Client: A glycine, with no side chain to shield its backbone, lies in a loop at the heart of this site. The target is the stress responsive A/B barrel domain protein from [Eubacterium] brachy, possibly just one domain of it.

Target sequence: MLEHIVMWQMNDDLENVEIVKNLIKERVEALDGVVPDVRKIEVMKDMAETSTHDIAIFVHVEDEKALERYLRHEAHVEVSEKFIKPYTKNRVCIDFKIKPSGNRFYNQ

Starting nanobody: EVQLVESGGGLVQAGGSLRLSCVASGITLGNGANAWYRQPPGNERDWVATIHGSVTLYADSVKGRFTVSRDNAKNTLYLQMNSLEPEDTATYYCWDKKHDIWGQGTLVTVSS

Computed backbone of the complex, before any changes:
């Protein structure tokens, strides 16, 4: 399992940042219904005052090949080019492996 | 018992229209993610359109010609296909993301 997390700051000169964040959330989360390899997509946009970044995307996929198919998919490319890149800066990304079983966080 | 059943496929002339239906049974479509895919003869299954909540998404090849919709009262997903081209010839499948299930497909043949 792989978790793909990307974070941005919003551009300084946006007239209505909250409308842009809401559009990003709606369009990105809809990609969950486009690529079968994607387990879950979630956008976090309501940040605490201590946050250094303004919006984050969490993508849960099977493996690196599934992540590549997601990133290259025409629907993802369009959302990125149209709704994210024009309004954001200072992109950071982490991709990390998740251990799917044997970890008993809930003491089950 | 849990299934998606597509219907409405057939033979149509180029420039024509068809409306595909996908009836869900054993599950409720709701406001989740549902999609249409198509598999042209001898090719891989390609994404066509998605509805997720109120958001609709379309492949570039069908934008402006196809419309996806959902009627929750009838538990049915629709694909309205207009201005059909021979390149639209394929078996069309519906997909439910939440349960990861596919229909059996319905064949659409567009003749020139």
């Amino acid at each position: 399992m792989l978790e793909h997390i990307v974070m941005w700051q919003m551009n300084d000169d946006l007239e209505n940042v909250e409308i842009v964040k809401n559009l990003i959330k709606e369009r990105v989360e809809a990609l969950d219904g486009v690529v079968p390899d994607v387990r879950k997509i979630e956008v976090m946009k309501d940040m605490a005052e201590t946050s250094t970044h303004d919006i984050a995307i969490f993508v849960h996929v099977e493996d690196e090949k599934a992540l590549e198919r997601y990133l290259r998919h025409e629907a993802h490319v369009e959302v990125s080019e149209k709704f994210i890149k024009p309004y954001t800066k200072n992109r950071v990304c982490i991709d990390f492996k998740i251990k799917p079983s044997g970890n008993r966080f809930y003491n089950q | 018992e849990v299934q998606l059943v597509e219907s409405g496929g057939g033979l149509v002339q180029a420039g024509g229209s068809l409306r595909l239906s996908c009836v869900a049974s054993g599950i409720t479509l709701g406001n989740g993610a549902n999609a249409w895919y198509r598999q042209p003869p001898g090719n891989e299954r390609d994404w066509v359109a998605t509805i997720h909540g109120s958001v609709t998404l379309y492949a570039d090849s069908v934008k402006g010609r196809f419309t996806v919709s959902r009627d929750n009262a009838k538990n049915t997903l629709y694909l309205q296909m207009n201005s059909l081209e021979p390149e639209d010839t394929a078996t069309y499948y519906c997909w439910d993301k939440k349960h990861d299930i596919w229909g059996q497909g319905t064949l659409v043949t567009v003749s020139s």

How do they meet?

Consultant: All structures and binding outcomes here are model predictions, with no assay behind them. Numbering runs sequentially along each chain, without an antibody scheme. That glycine is target G33, in the loop from D32 to P36. The nanobody covers this loop with its CDRs and framework, and also reaches the helices carrying target A30 and A75. Each round mutates the best design so far and is compared with it.

Client: What about A33→G/S54→H? Binder A33 in CDR1 grazes target G33, and S54 in CDR2 has no lasting contact.

Consultant: The pair is predicted to boost binding and is carried forward. The new H54 packs against target E26 and hydrogen bonds to it, while binder H52 loses a bond to the target's E29 backbone. Histidine's longer reach may explain the gain, though neither mutation appears alone.

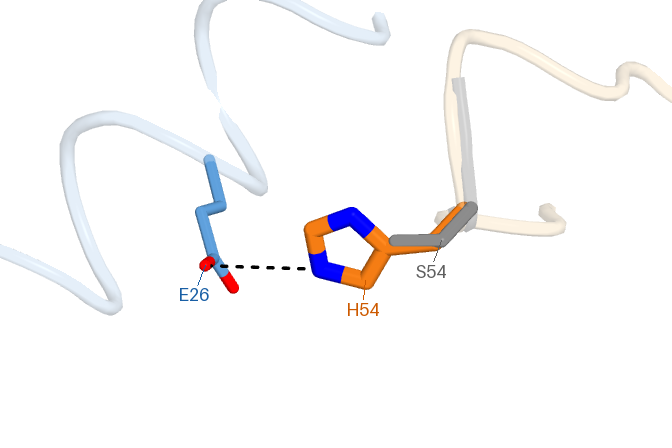
S54→H beside target E26, with the old side chain gray, the new one orange and target residues blue. Only one of the repeated predictions is pictured each time, with dashes for its possible hydrogen bonds; the text follows the consensus of the predictions, so the two can differ.

Client: And L57→V/A59→L in CDR2? L57 rests on target A30, and A59 brushes target E74.

Consultant: Together they are predicted to diminish binding sharply, with no reliable placement on the target. Valine may fall short of the helix, or leucine may crowd its surroundings.

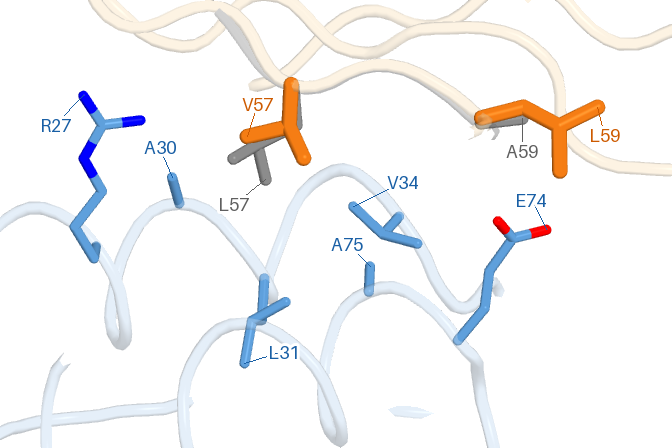
L57→V/A59→L, overlaid on the earlier pose, near target A30, V34 and E74.

Client: What of G33→N/A59→G? Binder G33 lightly touches target G33, and A59 does the same to target E74.

Consultant: This is predicted to diminish binding greatly, and the pose becomes uncertain. Such faint contacts explain little. Asparagine might need unavailable room, or glycine might loosen the backbone after CDR2.

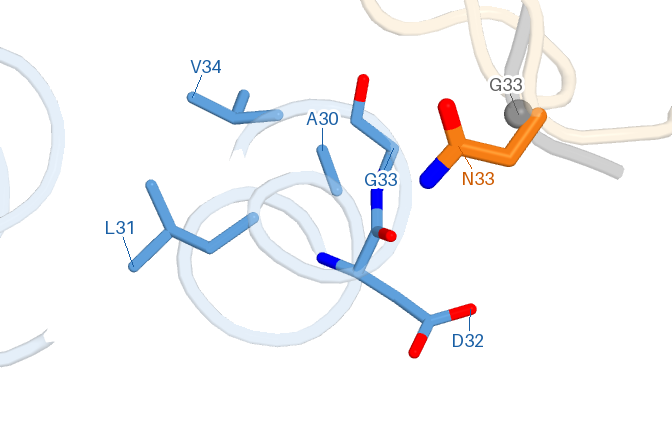
G33→N, overlaid on the earlier pose, with target A30 through V34.

Client: Take L57→V/W95→F. L57 meets target A30, while W95 in CDR3 lies against target G33 and P36.

Consultant: The combination is predicted to diminish binding heavily, leaving no trustworthy pose. Both side chains shrink, so either could leave a gap at the interface.

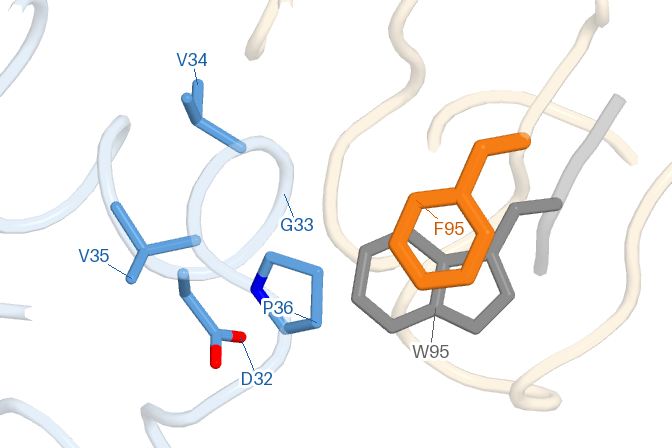
W95→F beside target G33, V35 and P36.

Client: How does W95→M do alone, replacing that ring over target G33 and P36?

Consultant: It is predicted to diminish binding steeply. Methionine only skims target G33 and misses P36. Binder H52 gains contacts with target E29, and binder K97 with target G33, without compensating. Tryptophan's broad, flat face probably suits glycine and proline better than a flexible chain does.

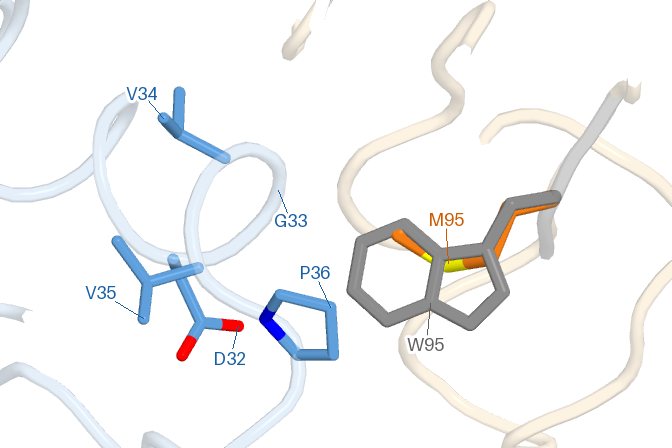
W95→M against the target loop from D32 to P36.

Client: Consider G33→F/L57→I. Binder G33 just reaches target G33, and L57 leans on target A30.

Consultant: These are predicted to diminish binding severely, and no convincing complex emerges. Phenylalanine may be too bulky for the glycine's place, or isoleucine's branch near the backbone may fit poorly.

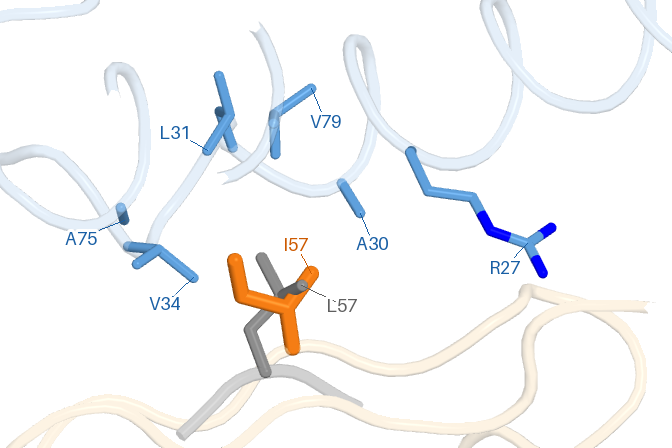
L57→I near target A30, L31, V34 and V79.

Client: What happens with V55→I/L57→K? V55 in CDR2 sits against target E26, R27 and A30, and L57 shares that A30 contact.

Consultant: The pair is predicted to diminish binding by a wide margin, without a dependable pose. Lysine would bring charge to a largely nonpolar patch, though the larger isoleucine could also contribute.

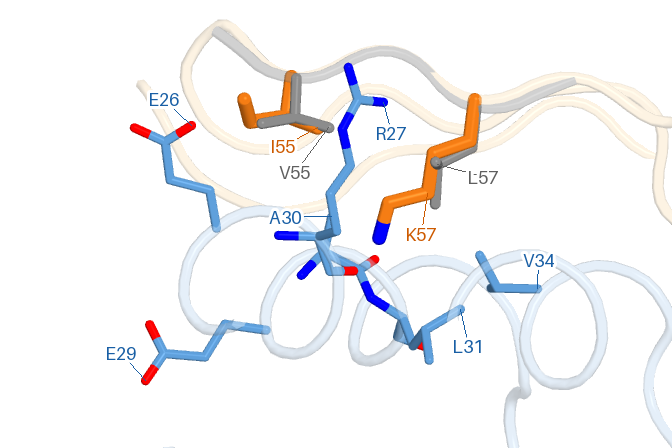
V55→I/L57→K, overlaid on the earlier pose, near target E26, R27, A30 and L31.

Client: And H52→V/A59→H? H52 in CDR2 presses on target A30, while A59 has only a glancing contact with target E74.

Consultant: That is predicted to diminish binding markedly, and the model cannot settle on a pose. Losing the ring at 52 or adding bulk at 59 could be responsible.

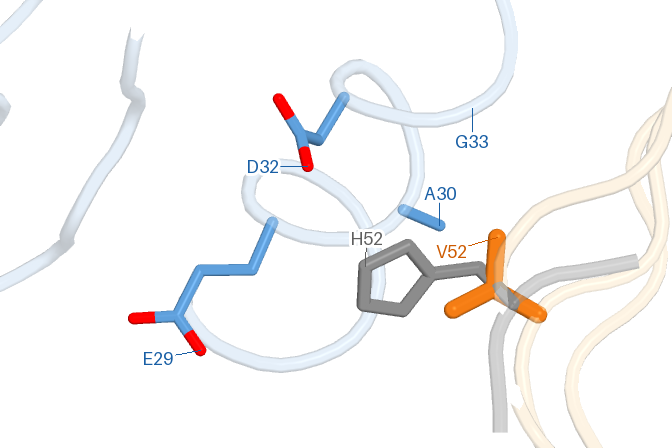
H52→V near target E29, A30, D32 and G33.

Client: What about L57→F alone, where leucine contacts target A30?

Consultant: It is predicted to boost binding, and joins the best design so far. Phenylalanine keeps target A30 and adds L31, V34, A75 and V79, apparently filling a hydrophobic hollow between the helices. Like-charge approaches also disappear, between binder D60 and target E78 and between binder K63 and target K82.

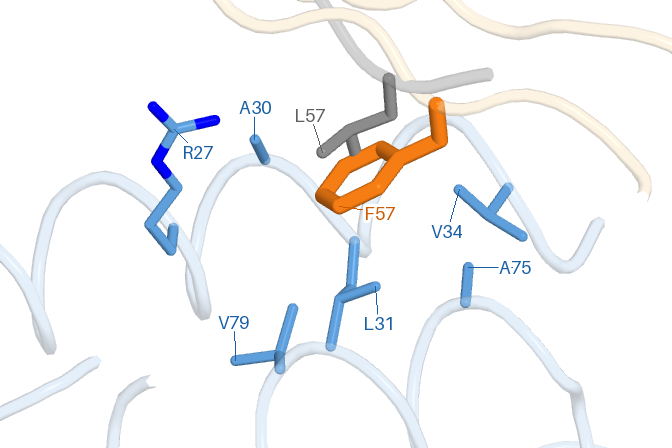
L57→F among target A30, L31, V34, A75 and V79.

Client: How does T50→I fare? T50 in CDR2 touches target G33 and V34 and hydrogen bonds to that glycine's backbone.

Consultant: It is predicted to diminish binding drastically, with no credible pose. Isoleucine removes the hydroxyl and adds bulk, and either could be costly so close to the target's backbone.

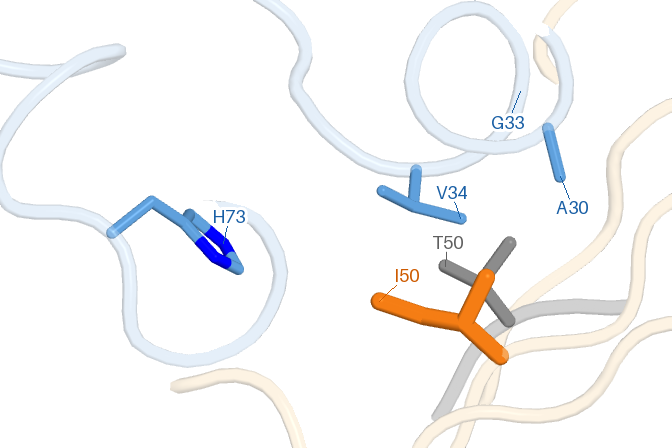
T50→I beside target G33 and V34.

Client: Take H52→Q/K97→N. H52 contacts target A30. K97 in CDR3 lies along target D32, forms a salt bridge with it, and hydrogen bonds to the target's V38 backbone.

Consultant: These are predicted to diminish binding strongly. Q52 still meets target A30. N97 hydrogen bonds to target D32 and touches G33, but the salt bridge and V38 bond are gone. Lost charge and reach are plausible causes, although Q52 may share the blame.

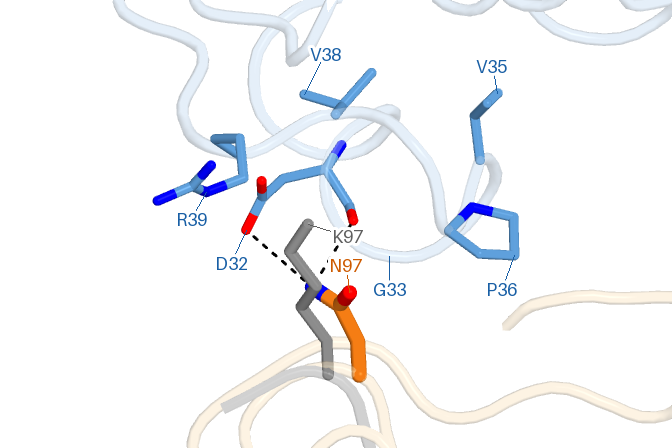
K97→N near target D32, G33 and V38.

Client: What about K97→R/H99→N in CDR3? K97 links to target D32 and V38, while H99 has no consistent partner.

Consultant: This is predicted to diminish binding, though less severely. Arginine keeps the salt bridge, touches target G33, and bonds to the backbones of target D32, V38 and R39. N99 makes no stable contact. The contacts don't explain the decline, which could come from either mutation.

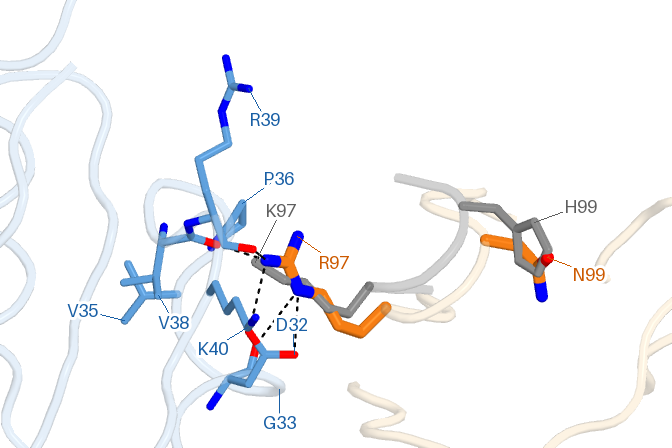
K97→R/H99→N with target D32, V38 and R39.

Client: And A35→V in CDR1, where alanine grazes target G33?

Consultant: It is predicted to diminish binding substantially. Valine still only brushes target G33, which binder K97 now also contacts. The contacts offer no clear explanation, though a branched side chain may be awkward here.

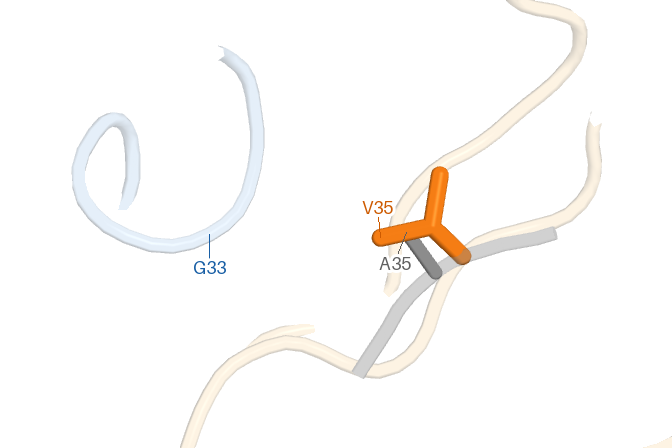
A35→V beside target G33.

Client: What does V55→F do? The valine lies against target E26, R27 and A30.

Consultant: It is predicted to diminish binding sharply, leaving the pose in doubt. This spot on the helix surface may lack room for a ring.

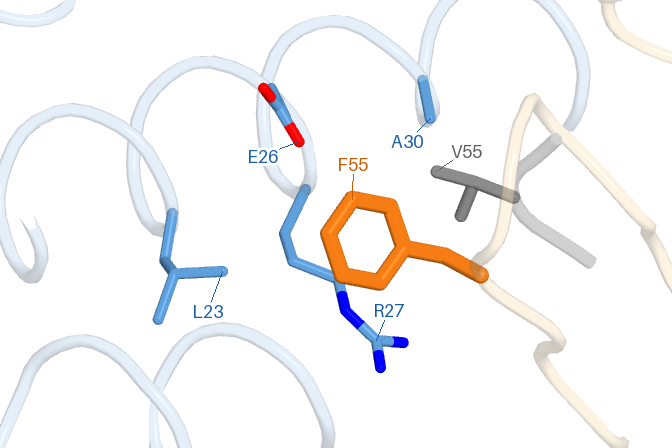
V55→F near target E26, R27 and A30.

Client: Consider N34→L/A35→S in CDR1. Both existing residues make only faint contact with target G33.

Consultant: The pair is predicted to boost binding and is kept. S35 hydrogen bonds to the target's G33 backbone, while L34 has no regular target contact. Binder H52, W95 and K97 gain packing on target D32, V35 and G33, respectively. Binder T50 loses its bond and packing with target G33, and F57 loses target V34. Serine seems to take over the threonine's bond, but leucine could help indirectly, so neither gets sole credit.

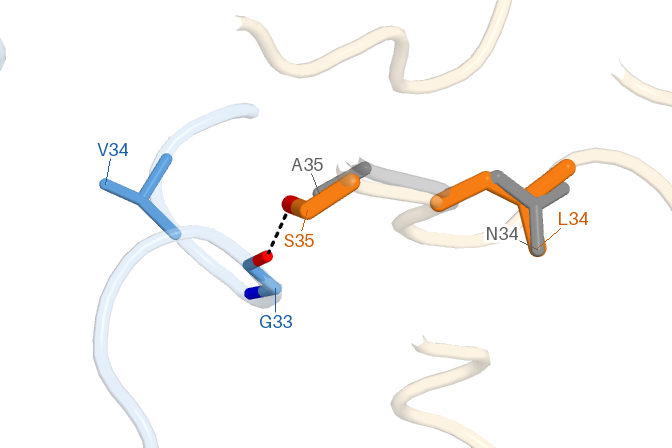
N34→L/A35→S beside target G33 and V34.

Client: How about V55→K, at the position touching target E26, R27 and A30?

Consultant: Lysine is predicted to diminish binding greatly, and gives no reliable pose. Although target E26 offers an opposite charge, R27 offers a like one, and a long chain may not reproduce valine's compact fit.

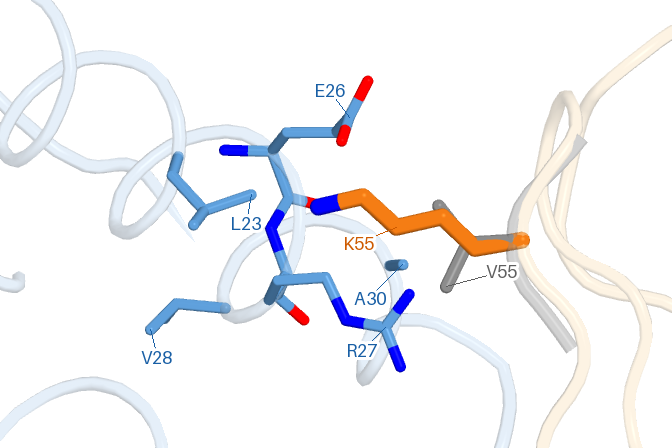
V55→K, overlaid on the earlier pose, near target E26, R27 and A30.

Client: And H52→F/V55→Y? H52 now contacts target A30 and D32, and V55 meets target E26, R27 and A30.

Consultant: Together they are predicted to diminish binding heavily, with the placement unresolved. Tyrosine may be too large, as phenylalanine at 55 seems to be, but the effect of F52 cannot be separated.

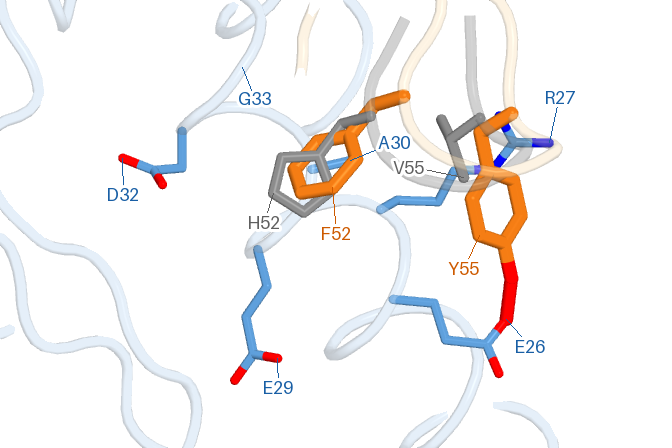
H52→F/V55→Y near target E26, R27, A30 and D32.

Client: Which design comes out best overall?

Consultant: The one carrying A33→G/N34→L/A35→S/S54→H/L57→F. It is predicted to boost binding greatly over the start, with a confidently modelled interface.

Final sequence: EVQLVESGGGLVQAGGSLRLSCVASGITLGNGGLSWYRQPPGNERDWVATIHGHVTFYADSVKGRFTVSRDNAKNTLYLQMNSLEPEDTATYYCWDKKHDIWGQGTLVTVSS

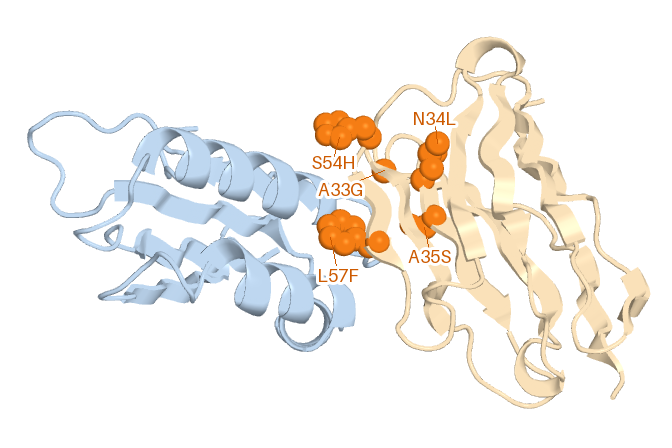
The whole final complex, with the target pale blue, the binder pale orange and side chains that differ from the start as orange spheres.

Client: So what does this target want from a binder?

Consultant: The predictions favor close cover of its glycine loop: binder W95 spread over target G33, V35 and P36, a small hydroxyl at binder 35 bonding to the glycine's backbone, and T50 against target V34. Binder K97 supplies positive charge for target D32 and, in the final model, bonds to the target's R39 backbone.

On the helices, they favor aromatic F57 among target A30, L31, A75 and V79, compact V55 against target E26, R27 and A30, and H52 over target A30 and D32. Binder H54's early contact with target E26 is not among the final contacts, so its role is uncertain.

The framework contributes too, although no round probes these contacts. Binder Y37 bonds to the target's V34 backbone and joins W102 on target P36. Binder W47 covers target V34 and H73 through A75, D60 makes a backbone hydrogen bond with target E74 despite their like charges, and K63 pairs with target E78.

The clearest things the predictions disfavor in the binder are methionine at 95, isoleucine at 50, valine at 35, and phenylalanine or lysine at 55. Mutations at 52, 59 and 97 fare poorly only in pairs, so those warnings are less certain.